Mutating a nanobody against FlaR

The target is the bacterial DNA topology modulation protein FlaR.

Target sequence: MKIQIIGYSGSGKSTLAKTLANHYNLPLLYLDAVNFYDNWQERTFEEKNAIVEKFLNDNPDGWVIDGNYSNIGKRRFEESDITIFLNYNRFYCYKMAKQRFKENKNKKRESCPCIETFDLGFRWWILYQSRTNKRRKKHIENLNKTKNIKLTFKNRKQLEKYLRKNNILN

Starting nanobody, numbered sequentially along the chain: QVQLQESGGGLVQAGGSLRLSCAASGSIYGGYESGWYRQAPGKEREFVAAINSEGSTDYADSVKGRFTISRDNAKNTVYLQMNSLKPEDTAVYYCAVLVYDDGGKSYWGQGTQVTVSS

A model of the two together, with the target as the first chain:
């Protein structure tokens, strides 16, 4: 079972990815941790692709991958059995990202090797720059590369209903 | 560490042109979005233009058709060509590099002054 999770910043992609990886006992890759190493240092494009390619080759029987980064490890979209799009409202994502920043102040998250900020650039990204028609179309294109199961959730309630129906969430 | 250095600001008459440059140094390799923001005296910083890693651009309505953002990946440099400048374009212009997916970081330059005289 090969699961790809995409969605807007602040939608909870990494939390869902961990939940699914634990439930199905699958290896997990966070693309933020591929893109960055310590102190927001970006890897080269070749290094990022090599990490994703190695992960895919090492785990032919299944995996969970979290992240949008559509220009990295493109093979994952074609190999996925399930792609989940967290298509949440921009203001909800903003609220959740703000709350997560407050709760994790000066701490690293498992999904990212860097201390998160909630600066003006990130706020503008959540509300506007990540929400362009071109970026929305790209998410839909990536969702449609999965041939088996394509799932879109517009809010947390829909996601939780699905997880309970499938005995993933109690 | 990523460091950003803006250049190309100055004084220009209304109707004139300027080209801003933003050179990035450090571990940043094109998987990011770059942009220009500006702040006029007594106002909040506002979005001007952005270019993503695939070359797609976006502009504030107030600058569409007059300003052009571009990027030279080989030089790790982003440009803002500003034509048909107006007094209301007077501001400090900031370069930003936005490295986001689910979380992320923004990097900002120190700013460069653009003054458009009537």
């Amino acid at each position: 079972m090969k699961i790809q999770i995409i969605g807007y910043s602040g939608s909870g992609k990494s939390t869902l990815a961990k939940t699914l990886a634990n439930h199905y006992n699958l290896p997990l890759l966070y693309l933020d941790a591929v893109n960055f190493y310590d102190n927001w240092q970006e890897r080269t494009f070749e290094e990022k692709n090599a990490i994703v390619e190695k992960f895919l080759n090492d785990n032919p029987d299944g995996w969970v991958i979290d992240g949008n980064y559509s220009n990295i490890g493109k093979r994952r979209f074609e190999e996925s059995d399930i792609t989940i799009f967290l298509n949440y409202n921009r203001f909800y994502c903003y609220k959740m990202a703000k709350q997560r920043f407050k709760e994790n102040k000066n701490k690293k998250r498992e999904s990212c090797p860097c201390i998160e900020t909630f600066d003006l650039g990130f706020r503008w990204w959540i509300l506007y720059q990540s929400r362009t028609n071109k970026r929305r179309k790209k998410h839909i294109e990536n969702l449609n590369k999965t041939k088996n199961i394509k799932l879109t959730f517009k809010n947390r309630k829909q996601l939780e209903k699905y997880l309970r129906k499938n005995n993933i969430l109690n | 560490q990523v460091q950003l250095q803006e250049s190309g600001g100055g004084l220009v008459q209304a109707g004139g042109s300027l080209r801003l440059s933003c050179a990035a140094s450090g571990s940043i390799y094109g998987g990011y979005e770059s942009g220009w923001y500006r702040q006029a005296p007594g106002k909040e910083r506002e979005f001007v233009a952005a270019i993503n890693s695939e070359g797609s651009t976006d502009y504030a309505d107030s600058v569409k058709g007059r300003f052009t953002i571009s990027r030279d990946n080989a030089k790790n440099t982003v440009y803002l060509q500003m034509n048909s400048l107006k007094p209301e374009d007077t501001a400090v212009y900031y370069c930003a590099v936005l490295v986001y997916d689910d979380g992320g970081k923004s990097y900002w330059g120190q700013g460069t002054q653009v003054t458009v005289s009537s």

All structures and mutation effects here are computed predictions, not measurements.

Problem: After the p.Glu54Arg mutation in the starting nanobody, our baseline, does predicted binding go down?

Solution: Yes, it goes down. Glu54, in CDR2, only grazes FlaR Ser70, yet the mutant cannot be placed reliably on the target. Nearby FlaR lysines may repel the new positive charge.

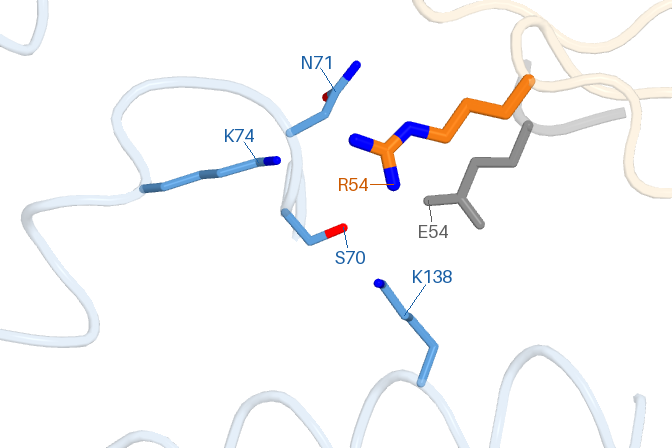
p.Glu54Arg near FlaR Ser70 and Lys138, with the old side chain gray, the new one orange and target residues blue. These views use one predicted model apiece and draw its polar contacts as dashes; only those that persist from model to model count as bonds in the text.

Problem: Predict the effect of p.Tyr100Trp, in CDR3, on complex formation.

Solution: It is predicted to be about unaffected, so the baseline stays. Tyr100 lies against FlaR Gly121, Phe122 and Trp125 and hydrogen-bonds to Asp119. Tryptophan gives this up, and framework contacts also go. New contacts may compensate, including binder Leu98 against FlaR Trp125 and a salt bridge from binder Glu54 to FlaR Lys138.

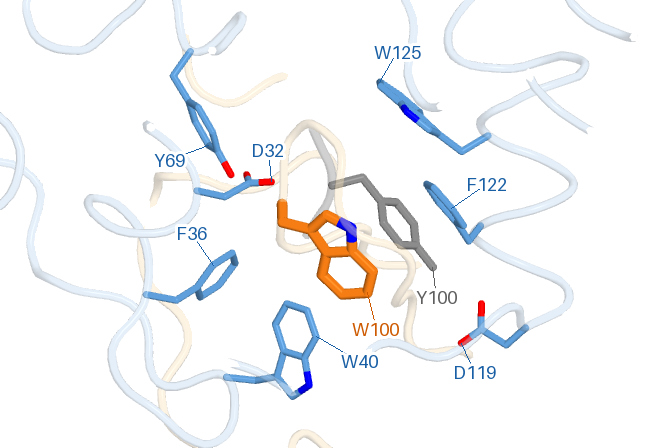
p.Tyr100Trp with FlaR Phe36, Tyr69, Phe122 and Trp125.

Problem: If we make p.Asp102Trp/p.Tyr107Arg, do we lose predicted affinity?

Solution: Yes, it falls. In the baseline CDR3, Asp102 forms salt bridges with FlaR Lys13 and Arg109, and Tyr107 hydrogen-bonds to the backbone of FlaR Trp40. The mutant has no dependable pose, and either mutation could be responsible.

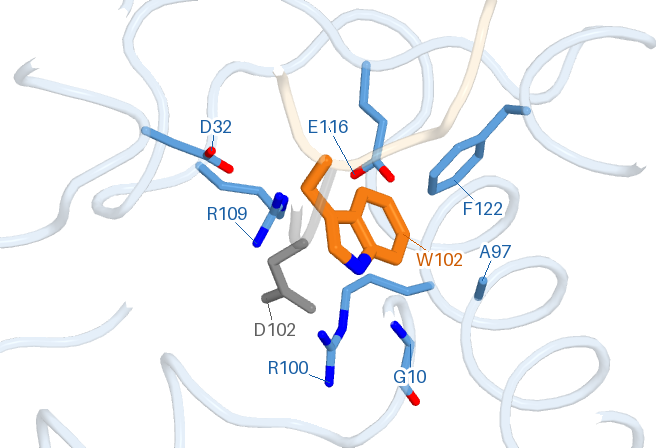
p.Asp102Trp laid onto the baseline pose, near FlaR Arg100 and Arg109.

Problem: Does p.Tyr100Phe leave predicted binding unchanged?

Solution: Yes, roughly, and the baseline stays. Phenylalanine loses tyrosine's hydrogen bonds but still rests on FlaR Gly121, Phe122 and Trp125. This suggests that the hydroxyl is dispensable on this largely nonpolar patch.

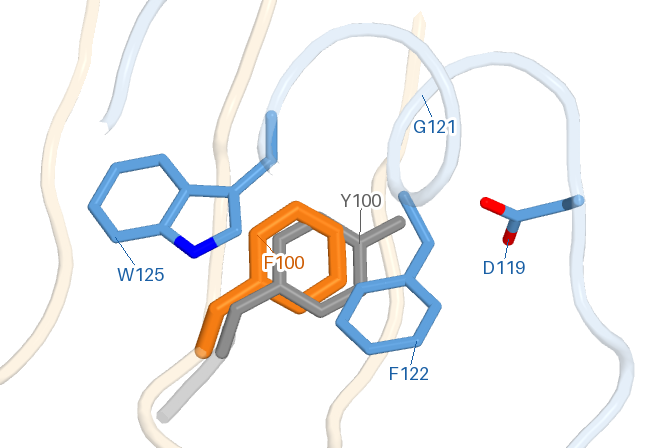
p.Tyr100Phe with FlaR Asp119, Gly121, Phe122 and Trp125.

Problem: In which direction does p.Tyr29Gln push predicted binding?

Solution: Downward. Tyr29, in CDR1, lies along the FlaR loop of Glu42, Arg43 and Thr44, its backbone hydrogen-bonding to Glu42. With glutamine the pose becomes uncertain, perhaps because a flexible amide cannot replace the ring's broad surface.

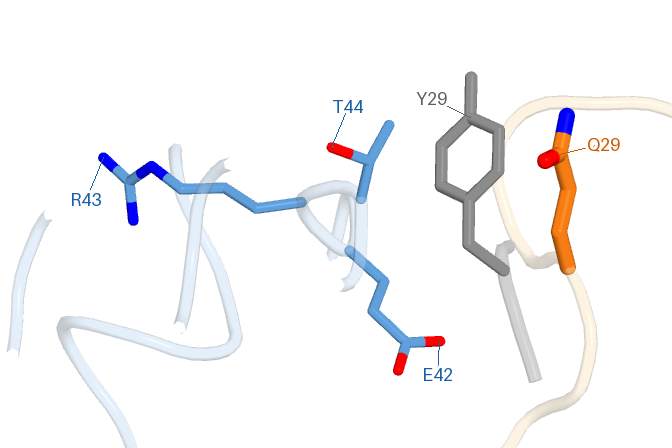
p.Tyr29Gln beside FlaR Glu42, Arg43 and Thr44.

Problem: Is p.Glu33Asp/p.Glu54Asp expected to make the binder stick better?

Solution: Yes, much better, and this mutant becomes the baseline. Both side chains shorten but stay negative. In CDR1, residue 33 keeps its salt bridge to FlaR Arg135 and trades a hydrogen bond to Gln129 for packing on Trp125. Residue 54, previously almost idle, now hydrogen-bonds to FlaR Thr132 and Lys134.

Binder Ser34, Ala50 and Asn52 also gain contact with FlaR Gln129, although Tyr29 and Tyr100 lose hydrogen bonds. Shorter acids may let the binder sit closer to this helical surface, but their separate contributions are unknown.

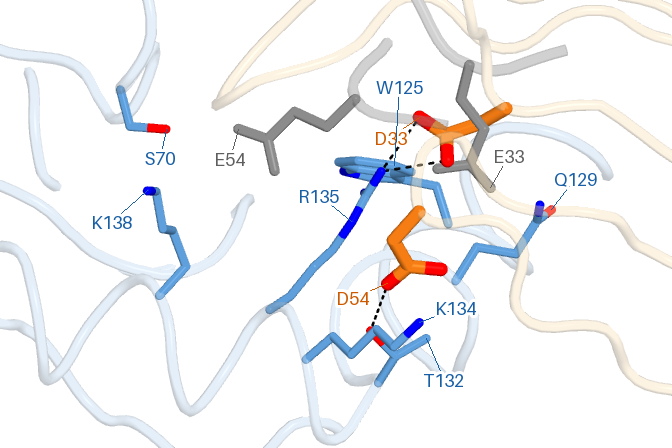
p.Glu33Asp/p.Glu54Asp with FlaR Trp125, Gln129, Thr132, Lys134 and Arg135.

Problem: After the p.Tyr100Gln mutation, does predicted binding go down?

Solution: Yes, sharply. Glutamine touches FlaR Phe122 and Trp125 just as tyrosine does, so the contact partners alone do not explain the size of the drop, though binder Asp102 loses its salt bridge to FlaR Arg109. Since phenylalanine and tryptophan were tolerated earlier, position 100 seems to prefer an aromatic ring.

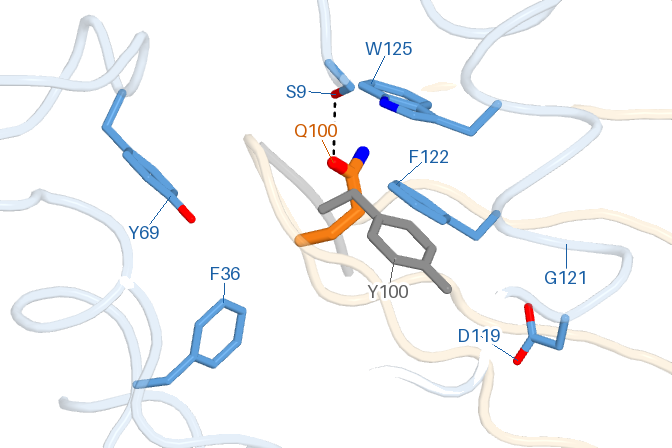
p.Tyr100Gln with FlaR Gly121, Phe122 and Trp125.

Problem: Predict the effect of p.Ser56Leu/p.Tyr100Leu on complex formation.

Solution: It is predicted to be strongly disfavoured. In CDR2, residue 56 goes from brushing FlaR Thr132 to resting on Lys134. Leu100, however, leaves FlaR Phe122 and Trp125, and binder Ser34 and Asn52 lose hydrogen bonds to FlaR Gln129. This fits an aromatic preference at 100, though Leu56 may share the blame.

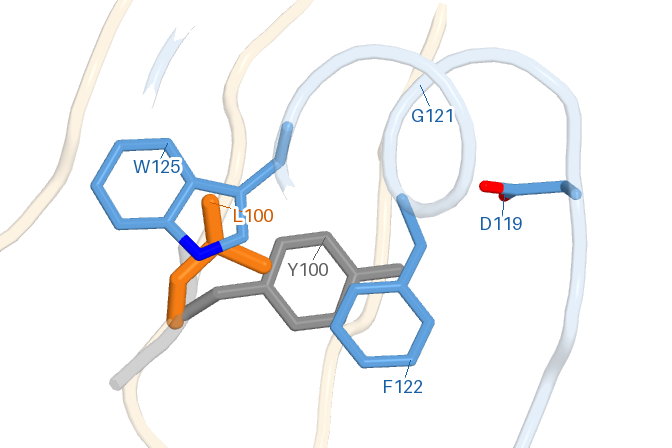
p.Tyr100Leu with FlaR Asp119, Gly121, Phe122 and Trp125.

Problem: If we make p.Ser27Asp/p.Gly104Lys, do we lose predicted affinity?

Solution: Yes, it falls steeply, and no reliable pose emerges. In the baseline, CDR1 Ser27 rests on FlaR Gln41, while CDR3 Gly104 skims FlaR Phe36, Trp40, Cys112 and Glu116. Lysine may not fit where glycine sits, but the new charge at 27 could also matter.

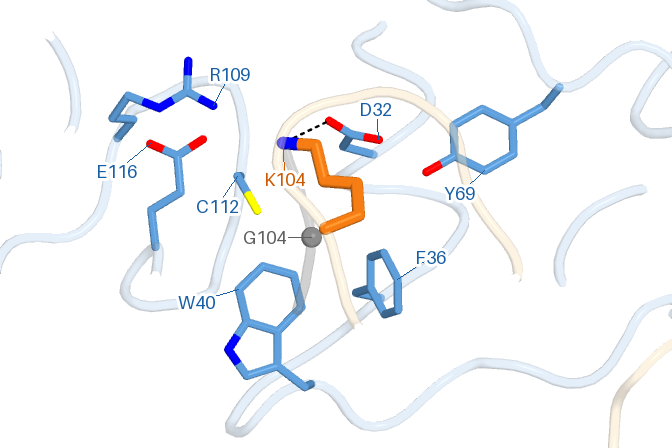
p.Gly104Lys among FlaR Phe36, Trp40, Cys112 and Glu116.

Problem: Does p.Asp102Arg/p.Gly103Lys leave predicted binding unchanged?

Solution: No, it drops a long way, and the pose is uncertain. Baseline Asp102 pairs with FlaR Lys13, Arg100 and Arg109, and the binder's Gly103 backbone hydrogen-bonds to FlaR Asp32. Two long, positive side chains plausibly bring both repulsion and crowding to this basic pocket.

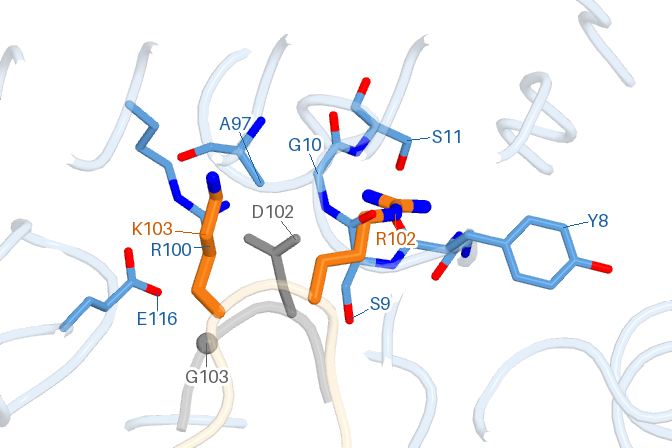
p.Asp102Arg/p.Gly103Lys laid onto the baseline pose, near FlaR Ser9, Gly10 and Arg100.

Problem: In which direction does p.Asp58Phe/p.Asp102Tyr push predicted binding?

Solution: Upward, giving a new baseline. Asp58, in CDR2, has no lasting contact, whereas phenylalanine settles against FlaR Tyr128, Gln129 and Thr132. Tyr102 gives up aspartate's salt bridges, instead lying on FlaR Asp32 and making a backbone hydrogen bond to FlaR Ser9.

The added packing at 58 is a plausible source of the gain, but it is not tested alone. The salt bridges at 102 appear not to be essential.

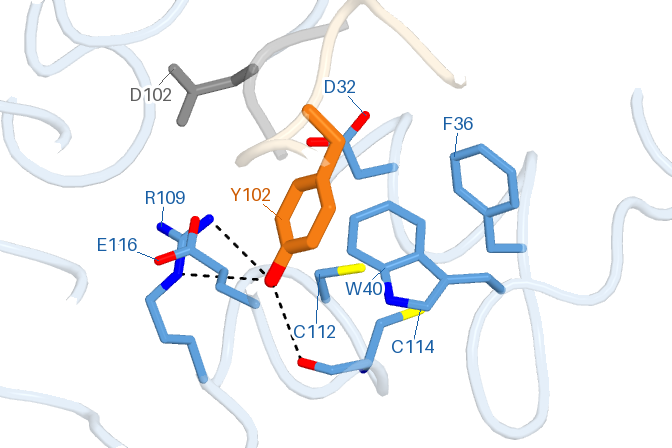
p.Asp102Tyr with FlaR Asp32, Phe36, Trp40 and Arg109.

Problem: Is p.Asp101Glu/p.Tyr102Phe expected to make the binder stick better?

Solution: No, predicted binding stays roughly where it is, and so does the baseline. The longer acid at CDR3 position 101 shifts its hydrogen bond and packing from FlaR Asn68 to Tyr69. Phe102 loses the bond to FlaR Ser9 but touches Lys13, Asp32, Gly67 and Asn68. These exchanges seem to balance.

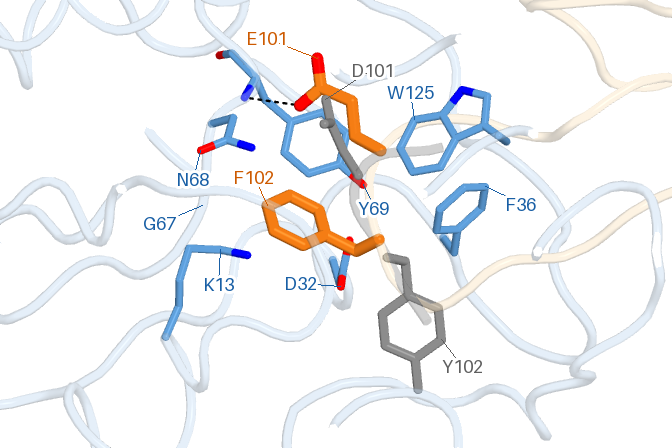
p.Asp101Glu/p.Tyr102Phe with FlaR Lys13, Asp32, Asn68 and Tyr69.

Problem: After the p.Gly30Val mutation, does predicted binding go down?

Solution: Yes, it goes down. The backbone of CDR1 Gly30 hydrogen-bonds to FlaR Glu42, while valine finds no steady partner. Binder Tyr29 also loses its hold on FlaR Glu42 and Arg43, though binder Tyr32 picks up Glu42. Glycine probably allows a loop shape that branched valine resists.

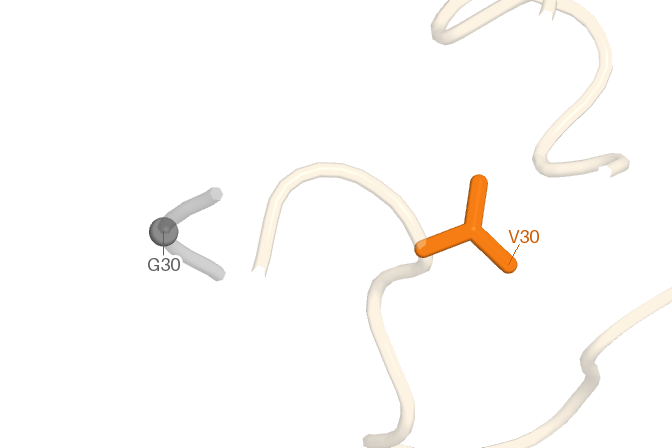
p.Gly30Val with the old binder laid onto the new pose, and no target residue close enough to draw.

Problem: Predict the effect of p.Gly30Leu/p.Asp33Asn on complex formation.

Solution: It is predicted to be strongly disfavoured. Leu30, like valine, loses the bond to FlaR Glu42, and binder Tyr29 again lets go of Glu42 and Arg43. Neutral Asn33 still touches FlaR Trp125 but loses the hydrogen bond to it and the salt bridge to Arg135. That may explain the steeper fall, although leucine could simply be more disruptive than valine.

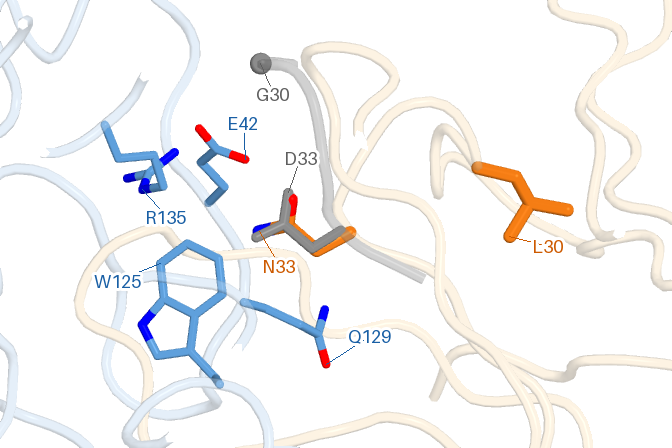
p.Gly30Leu/p.Asp33Asn with FlaR Glu42, Trp125, Gln129 and Arg135.

Problem: If we make p.Tyr102Asn, do we lose predicted affinity?

Solution: No, we gain it, and this mutant becomes the baseline. Asparagine leaves FlaR Asp32 but keeps the backbone hydrogen bond to FlaR Ser9, adds bonds to FlaR Arg100 and Ser14, and lies against Lys13. Binder Tyr100 also regains contact with FlaR Phe122. A compact, neutral amide seems to suit this polar pocket better than a ring.

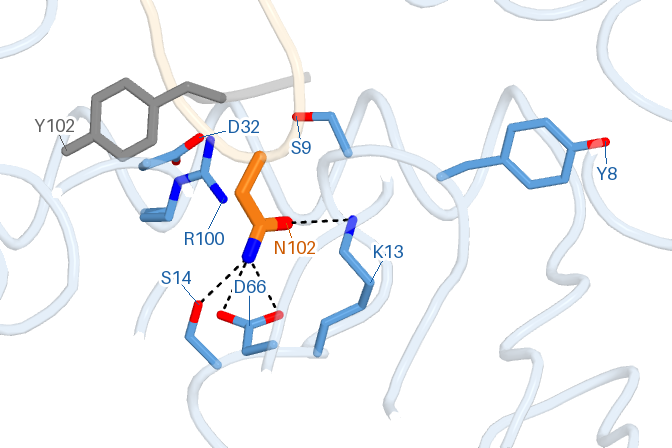
p.Tyr102Asn with FlaR Ser9, Lys13, Ser14, Asp32 and Arg100.

Problem: Does p.Leu98Gly/p.Val99Tyr leave predicted binding unchanged?

Solution: No, it goes down. In CDR3, Leu98 covers FlaR Gly121 and Trp125, which glycine cannot do. Tyr99 keeps valine's contact with FlaR Phe36 and adds a hydrogen bond to Glu42, while binder Asn52 loses packing on FlaR Gln129 and Arg135. The lost nonpolar contact may outweigh the gains, but the two mutations cannot be judged separately.

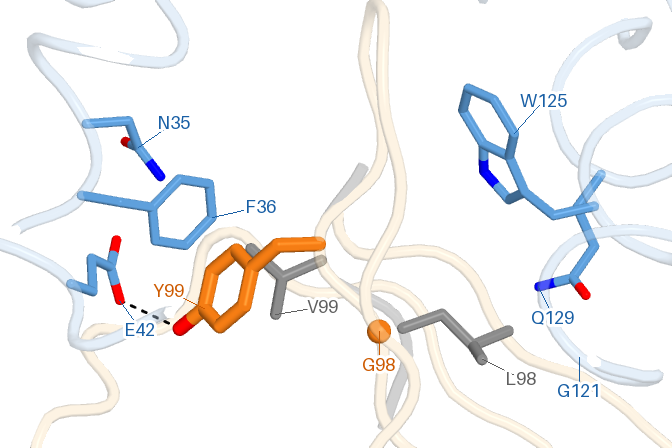
p.Leu98Gly/p.Val99Tyr with FlaR Phe36, Glu42, Gly121 and Trp125.

Problem: In which direction does p.Ser27Arg/p.Ser56Gly push predicted binding?

Solution: Neither way to any clear degree, so the baseline stays. Arg27 exchanges serine's contact with FlaR Gln41 for a salt bridge to Glu47 and a hydrogen bond to the Glu42 backbone. Gly56 gives up only glancing contacts with FlaR Thr132 and Lys134. A new salt bridge need not bring a net gain.

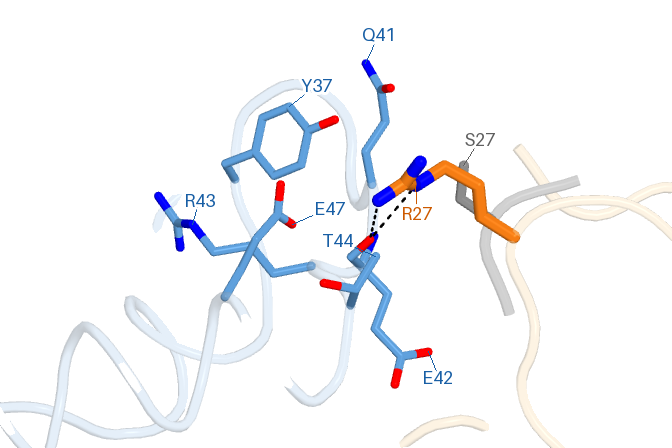
p.Ser27Arg with FlaR Gln41, Glu42 and Glu47.

The best design carries p.Glu33Asp/p.Glu54Asp/p.Asp58Phe/p.Asp102Asn. Its modelled interface is confident, and it is predicted to bind far better than the starting nanobody.

Final sequence: QVQLQESGGGLVQAGGSLRLSCAASGSIYGGYDSGWYRQAPGKEREFVAAINSDGSTFYADSVKGRFTISRDNAKNTVYLQMNSLKPEDTAVYYCAVLVYDNGGKSYWGQGTQVTVSS

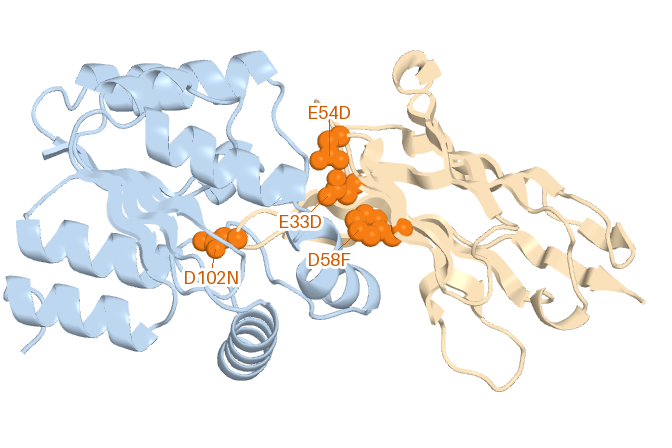
The final complex, with FlaR pale blue, the binder pale orange and the side chains that differ from the start as orange spheres.

Against FlaR's helical surface, the predictions favor an aromatic ring at binder position 100, beside FlaR Phe122 and Trp125, with nonpolar support from binder Leu98. They favor short acids at binder positions 33 and 54, facing FlaR Arg135 and Lys134, and phenylalanine at binder position 58, over FlaR Tyr128, Gln129 and Thr132. The evidence for 33, 54, 58 and 98 rests largely on paired mutations.

In the pocket lined by FlaR Ser9, Lys13 and Ser14, they favor a small polar residue, asparagine, at binder position 102. Along the FlaR Glu42 loop, they favor keeping binder Tyr29 and the flexible Gly30.

The predictions argue against arginine at binder position 54, glutamine at 29 or 100, and valine at 30. Less certainly, because the mutations come in pairs, they also argue against leucine at 100, removing the charge at 33, and long, positive side chains at 102 to 104.